Designing a nanobody against a Drosophila DEP domain

How can a binder cover small hydrophobic side chains on a helical surface while also satisfying the polar and charged groups around them? This is the problem posed by a site on the DEP domain of the putative 1-phosphatidylinositol 3-phosphate 5-kinase from Drosophila melanogaster.

Target sequence: QQSNSLITLHEEMQRDLPAQNCGQRLIEFLNSNNKSANEVQAVAILNAMLAAGFLEPIVPDPEQMDFDSSLHYKFSK

Starting nanobody: EVQLVESGGGVVQPGGSLRLSCAASGFTFSDYAMSWVRQAPGKGPEWVSSIIGFVEIKMYADSVKGRFTISRDNSKNTLYLQMNSLRPEDTALYYCAKDAVGGRPFDRSSQGTLVTVSS

Here is the predicted structure of the unmutated complex.
């Protein structure tokens, strides 16, 4: 069961960011918009978005399940 | 060093309830997502639930949705799992993990707490 805050964040990010972003840009967005205080918190949020299917890597890799700031991502759902 | 100590397991009848606790130390608890994972006899680990404390995002495996509630108290460095409407298939060793959001890989360093649901 996903919380309303993850859905709301997904909508906010889709509104304020391009459709595709490098992972570092996603971290910077979360910190700059007070969604996280540091990279560890931002990465935890981004991993939740991956698990929920709200975020997907541009180049799928079944052996790369975790968020990685050097990869590129697109918003989904 | 990271230390996680689980408690609250026991033997309970089907339909019963238990509340598990996980005391954490050795890291800034409030910065990290926390997860519950279980392992039934003869099976591999199964992700149960995750919580991200900063924005209070809670996630559950389909098999436990509506019956289990994850929570945390950052002032006590403690993670909880409220388990209601327990079924025999919930029988497992339950352990908490730093990170492991949505079943992502993690290193287990704790003993876990045994939950047995049987008549």
């Amino acid at each position: 069961q996903q919380s309303n805050s993850l859905i709301t964040l997904h909508e906010e990010m889709q509104r304020d960011l391009p459709a595709q972003n490098c992972g570092q840009r996603l971290i910077e967005f979360l910190n700059s918009n007070n969604k996280s205080a540091n990279e560890v918190q931002a990465v935890a949020i981004l991993n939740a978005m991956l698990a929920a299917g709200f975020l997907e890597p541009i180049v799928p890799d079944p052996e790369q399940m975790d968020f990685d700031s050097s990869l590129h991502y697109k918003f989904s759902k | 060093e990271v230390q996680l100590v689980e408690s609250g397991g026991g033997v309970v009848q089907p339909g019963g309830s238990l509340r598990l606790s996980c005391a954490a130390s050795g890291f800034t608890f409030s910065d990290y997502a926390m997860s519950w994972v279980r392992q039934a006899p003869g099976k591999g680990p199964e992700w149960v639930s995750s919580i991200i404390g900063f924005v209070e995002i809670k996630m559950y495996a389909d098999s436990v949705k509506g019956r289990f509630t994850i929570s945390r108290d950052n002032s006590k460095n403690t993670l909880y799992l409220q388990m209601n409407s327990l079924r025999p298939e919930d029988t497992a060793l339950y352990y908490c993990a730093k990170d492991a959001v949505g079943g992502r890989p993690f290193d287990r360093s704790s003993q876990g707490t045994l939950v047995t649901v049987s008549s």

All structures and binding effects here are computed predictions, not measurements. Residues are numbered sequentially along each chain, without an antibody numbering scheme. Each trial mutates the baseline, meaning the best nanobody so far.

1. Is the Asp31Tyr/Ala33Leu variant predicted to hold onto the target as well as the starting design? Result: No, probably less well, so the baseline stands. Binder Asp31 hydrogen-bonds to target Asn38 and Gln41, while binder Ala33 grazes target Ala44. Neither replacement can be placed reliably. Lost hydrogen bonds or added bulk could be responsible.

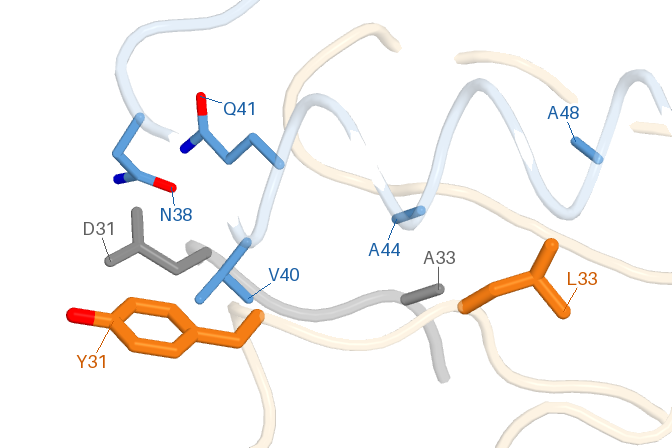
Asp31Tyr and Ala33Leu near target Asn38, Gln41 and Ala44, with old side chains gray, new ones orange and target residues blue. Dashes in these pictures mark polar contacts in a single prediction; the text follows the consensus of the predictions, so the two can differ.

2. Could Ile57Tyr with Arg104Phe cost the binder some grip? Result: Yes, the predicted grip probably loosens, and both are dropped. Binder Ile57 rests against target Leu6, and binder Arg104 contacts target Asn47 and forms a salt bridge with Asp66. The new rings have uncertain positions, but phenylalanine cannot supply that charge pairing, which may contribute.

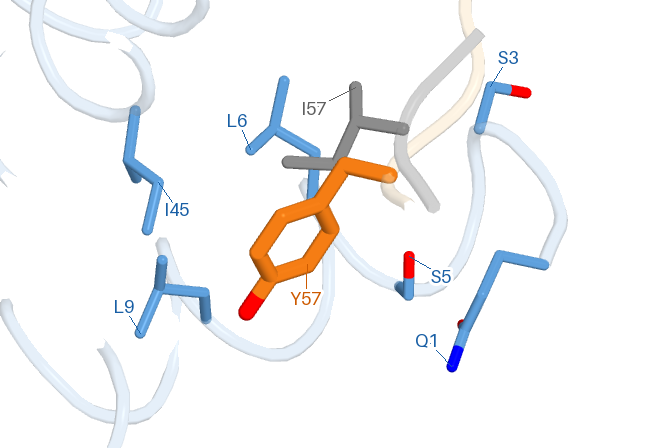
Ile57Tyr beside target Ser5, Leu6 and Ile45.

3. Relative to the baseline, is Val101Tyr a tighter or a looser binder? Result: Neither; computed affinity is about the same, and valine stays. Binder Val101 meets the methyl group of target Ala48. The tyrosine has no dependable placement, so the contacts cannot explain why it is tolerated.

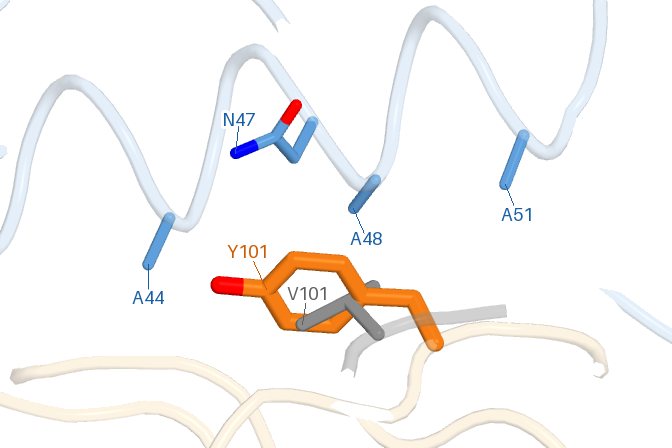
Val101Tyr beside target Asn47, Ala48 and Ala51.

4. Does the Tyr32Ile variant hold on as well as before? Result: No, its modelled hold is probably weaker, so tyrosine stays. Binder Tyr32 lies against target Val40. Where isoleucine sits is unclear, though this shorter, branched side chain may fail to reproduce the ring's hydrophobic contact.

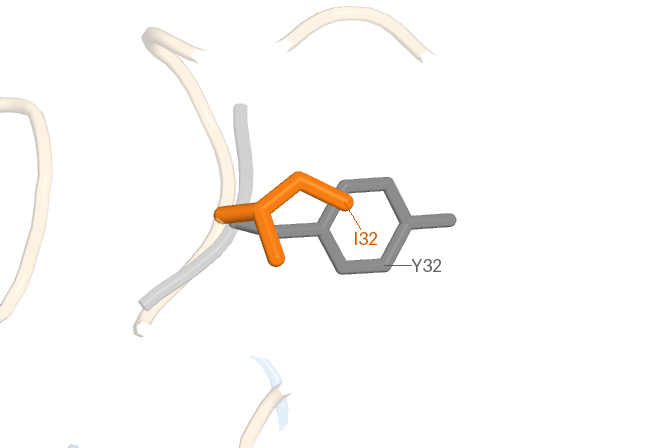
Tyr32Ile, with the old binder overlaid on the new pose and no target residue near enough to draw.

5. Could Ile52Asn with Gly102Leu weaken the grip? Result: Yes, the predicted grip loosens, and neither is kept. Binder Ile52 covers target Ala44 and Ile45, while binder Gly102 just reaches target Ala51. The new geometry is unresolved. A polar amide may suit this hydrophobic patch poorly, or leucine may crowd the space around the former glycine.

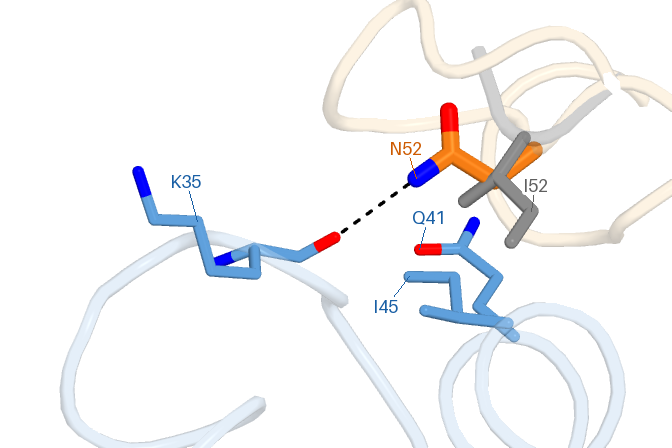
Ile52Asn with target Lys35, Gln41 and Ile45, the old binder overlaid on the new pose.

6. Does Phe54Asn with Lys58Leu give a tighter or a looser binder? Result: Neither; predicted affinity roughly matches the baseline, which stands. Binder Phe54 lies against target Lys35, Ser36 and Gln41, whereas asparagine only brushes target Ala37 and Gln41. At binder position 58, a faint contact with target Ser3 becomes backbone hydrogen bonding. Gains there and at target Gln1 may offset the lost packing.

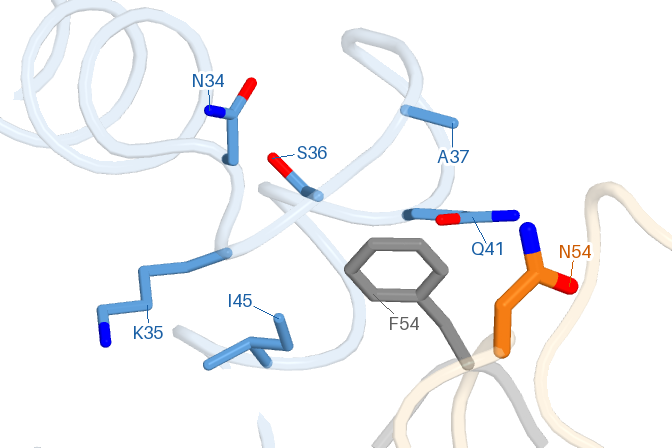
Phe54Asn beside target Lys35, Ser36, Ala37 and Gln41.

7. Does the Val55Ile/Lys58Leu variant hold on as well as the baseline? Result: Yes, and it is predicted to hold even better, becoming the new baseline. One carbon larger than valine, binder Ile55 keeps the contact with target Ile45 and also reaches Lys35. Binder Leu58 again forms a backbone hydrogen bond with target Ser3. Either change could account for the gain.

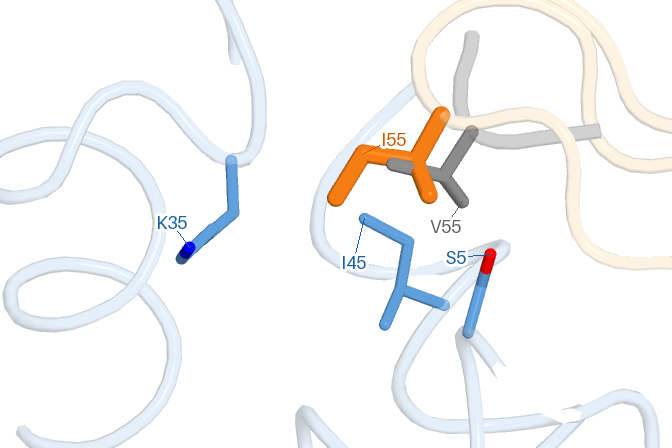
Val55Ile beside target Ser5, Lys35 and Ile45.

8. Could Ile57Phe cost the binder some grip? Result: Yes, the computed grip loosens, and the baseline stands. Binder Ile57 sits against target Leu6 and Ile45, while the phenylalanine cannot be positioned with confidence. Both are hydrophobic, so the difficulty may be the ring's fit in this particular sequence.

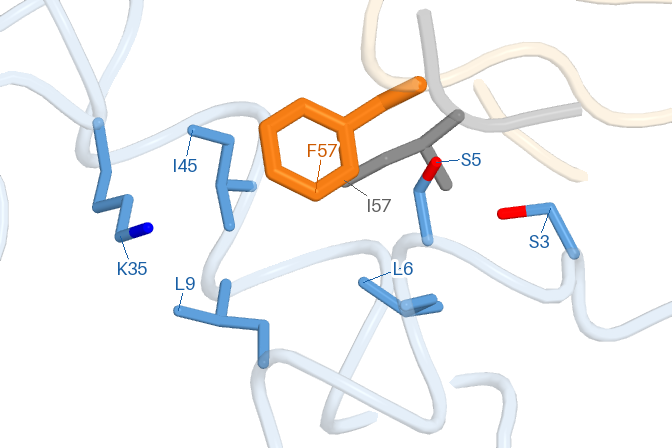
Ile57Phe beside target Leu6, Leu9 and Ile45.

9. Is the Met59Ser/Arg104Leu variant tighter or looser than the baseline? Result: Looser in the prediction, so both are discarded. Binder Met59 covers target Ala48, but the short serine merely skims target Gln2. Binder Leu104 contacts target Asn47 and Met65 in place of arginine's salt bridge to Asp66. The new packing apparently falls short of replacing what is lost.

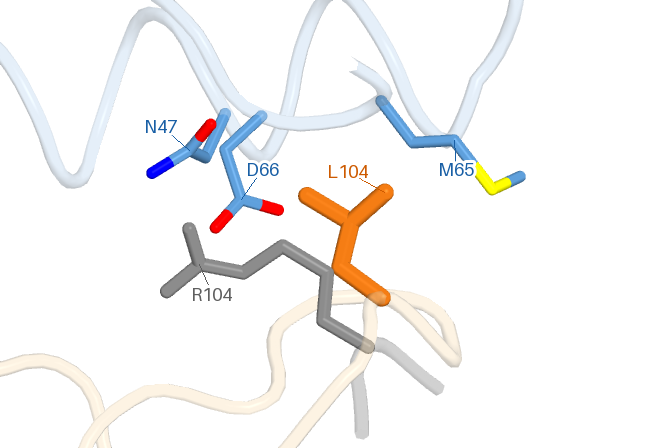
Arg104Leu beside target Asn47, Met65 and Asp66.

10. With Phe54Asn and Glu56Asp, does the binder hold on as well as before? Result: Yes, about as well by prediction, and the baseline stays. Binder Asn54 keeps phenylalanine's contact with target Gln41, adds Ile45 and hydrogen-bonds to the Lys35 backbone. Either acid at binder position 56 only grazes target Ser3 and Ser5. Binder Leu58 loses its backbone bond to target Ser3, so gains and losses may cancel.

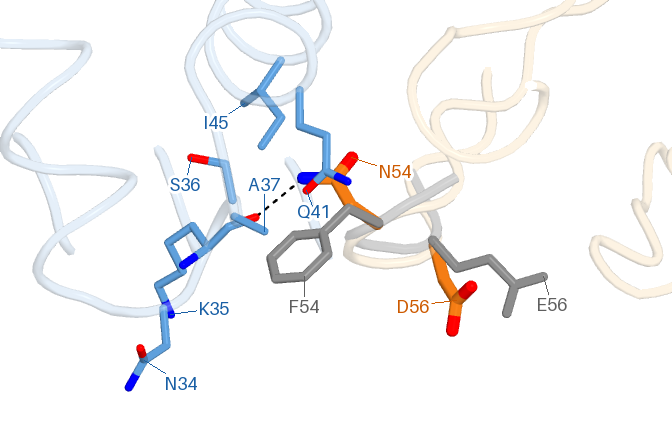
Phe54Asn and Glu56Asp with target Lys35, Gln41 and Ile45.

11. Could Val101Leu with Arg104Asn weaken the grip? Result: Yes, the modelled grip loosens, and neither is kept. Binder Leu101 retains valine's contact with target Ala48 and adds Asn47. Binder Asn104 offers target Asp66 a hydrogen bond instead of a salt bridge. Since position 101 tolerates tyrosine, the lost charge is the likelier cause, though it is not isolated.

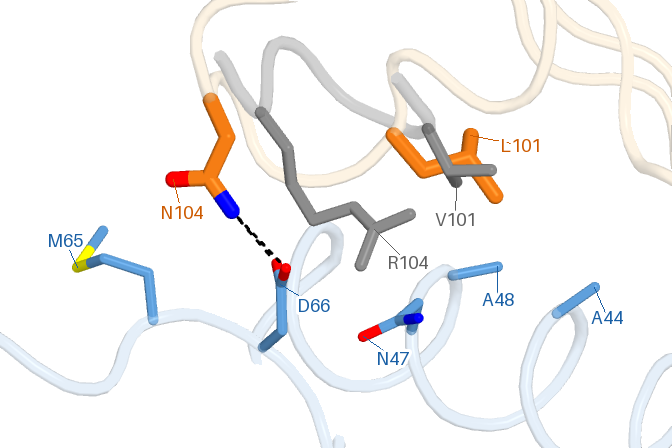
Val101Leu and Arg104Asn beside target Asn47, Ala48 and Asp66.

12. Does Phe54Thr with Pro105Tyr make binding tighter or looser? Result: Looser, as computed, so the baseline stands. Binder Thr54 trades the ring's packing on target Gln41 for a backbone bond with Lys35. Binder Tyr105 hydrogen-bonds to target Asp66, where proline only brushes Met65. The binder also shifts, parting its Ile55 from target Ile45 and breaking its Leu58 bond to target Ser3, which may outweigh the new bonds.

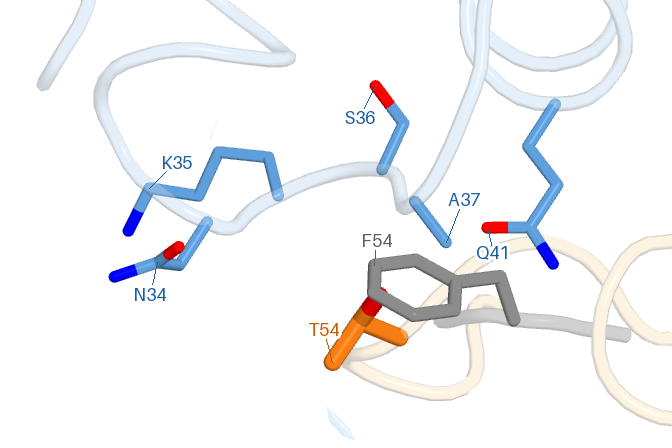
Phe54Thr beside target Lys35, Ser36 and Gln41.

13. Does the Ser30Tyr/Ile57Phe variant hold on as well as before? Result: Yes, its predicted hold is even better, and it becomes the baseline. Binder Phe57 keeps isoleucine's contact with target Leu6 and exchanges Ile45 for Ala48, while binder Met59 moves from target Ala48 to Ala51. Ile57Phe alone fares worse in trial 8, so Ser30Tyr makes the difference. The contacts do not show why, as binder position 30 scarcely meets target Gln41 with either side chain.

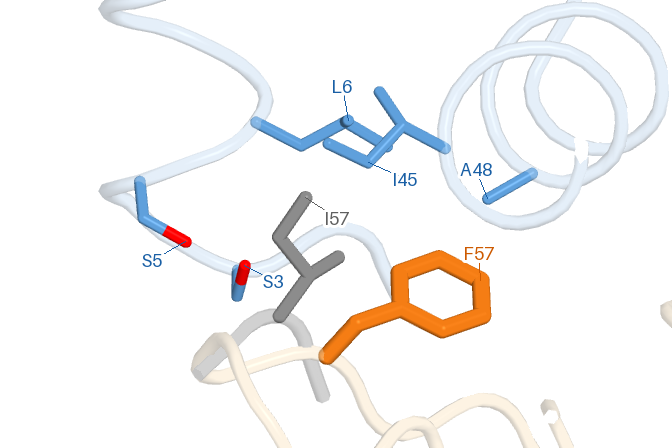
Ile57Phe beside target Leu6, Ile45 and Ala48.

14. Could Glu56Asn with Arg104Lys cost some grip? Result: No, the predicted grip stays about as before, and the baseline is retained. Binder position 56 swaps backbone bonds to target Ser3 and Ser5 for a bond to the Gln2 backbone. In this baseline, binder Arg104 contacts target Asn47 and Leu50, hydrogen-bonding to the latter's backbone; lysine lies against target Asn47 and Asp66. Keeping a long, positive side chain may explain the tolerance.

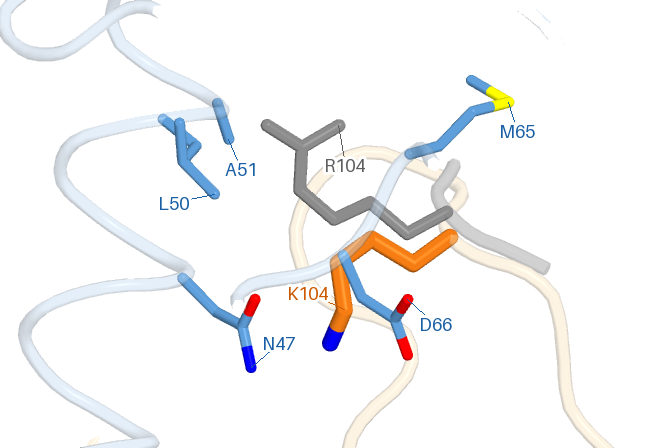
Arg104Lys beside target Asn47, Leu50 and Asp66.

15. Is Leu58Thr a tighter or a looser binder than the baseline? Result: Slightly tighter by prediction, and it is carried forward. Binder Leu58 grazes target Gln1, and threonine touches target Gln2 and Ser3 just as lightly. A small polar residue may suit this polar edge, but such faint contacts explain little.

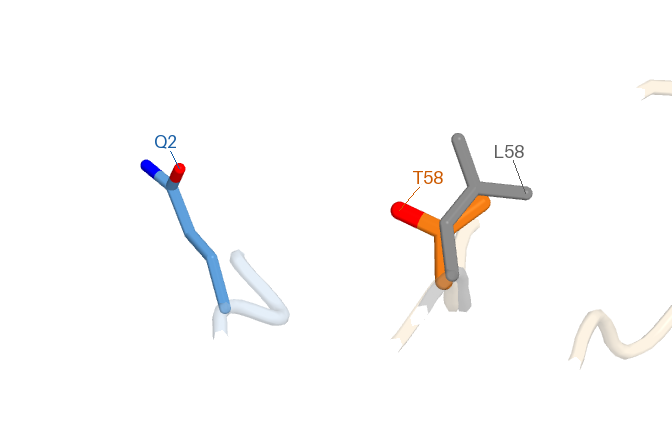
Leu58Thr beside target Gln2.

16. Does the Phe54Val variant hold on as well as before? Result: No, its predicted hold is far weaker, so phenylalanine stays. Binder Phe54 spans target Gln41, Ala44 and Ile45. Valine instead lies against target Lys35, Ser36 and Ala37, the pose moves, and binder Asp31 loses its hydrogen bond and packing with target Gln41. Threonine also accompanies a shift, whereas asparagine is tolerated, suggesting that branching next to the backbone fits poorly here.

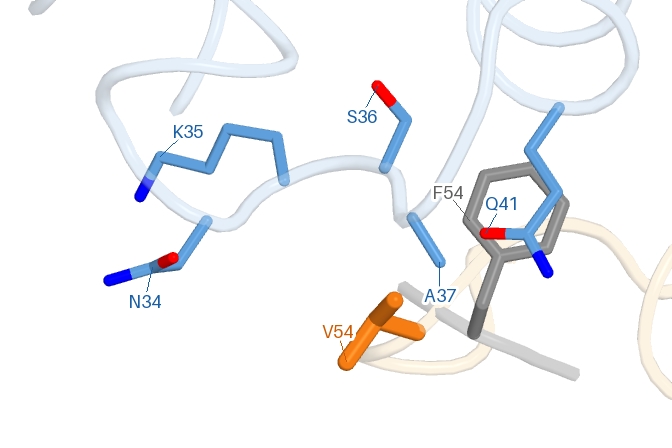
Phe54Val with target Lys35, Ser36, Ala37 and Gln41, the old binder overlaid on the new pose.

The best design comes from trial 15 and carries Ser30Tyr, Val55Ile, Ile57Phe and Lys58Thr. It is predicted to bind far better than the starting nanobody, with moderate confidence in the modelled interface.

Final nanobody: EVQLVESGGGVVQPGGSLRLSCAASGFTFYDYAMSWVRQAPGKGPEWVSSIIGFIEFTMYADSVKGRFTISRDNSKNTLYLQMNSLRPEDTALYYCAKDAVGGRPFDRSSQGTLVTVSS

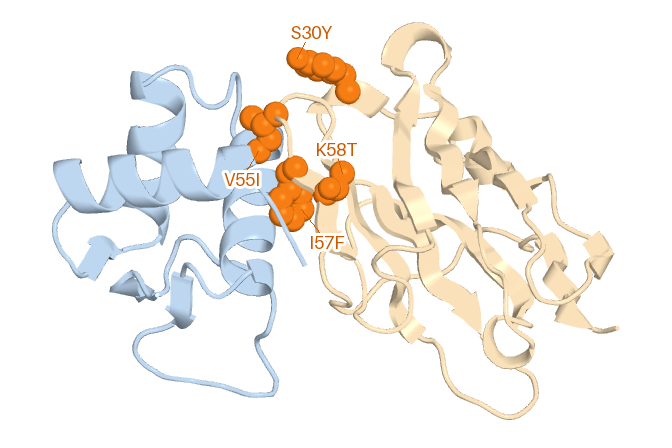
The final complex, with the target pale blue, the binder pale orange and side chains that differ from the start as orange spheres.

The predictions favor hydrophobic coverage of target Leu6, Ala44, Ile45, Ala48 and Ala51, supplied by binder Ile52, Phe54, Ile55, Phe57, Met59 and Val101. Binder Phe57 is favored only alongside Tyr30. Around this core, they favor a hydrogen-bonding Asp31 facing target Asn38 and Gln41, an aromatic Tyr32 against target Val40, and a long, positive side chain at binder position 104 near target Asn47 and Asp66. Threonine has a slight edge over leucine at binder position 58.

The clearest thing to avoid in the binder is valine at position 54. Threonine there, asparagine at 52, serine at 59, extra bulk at 31, 33, 102 or 105, and neutral residues at 104 also look unfavorable, although that evidence comes only from paired mutations.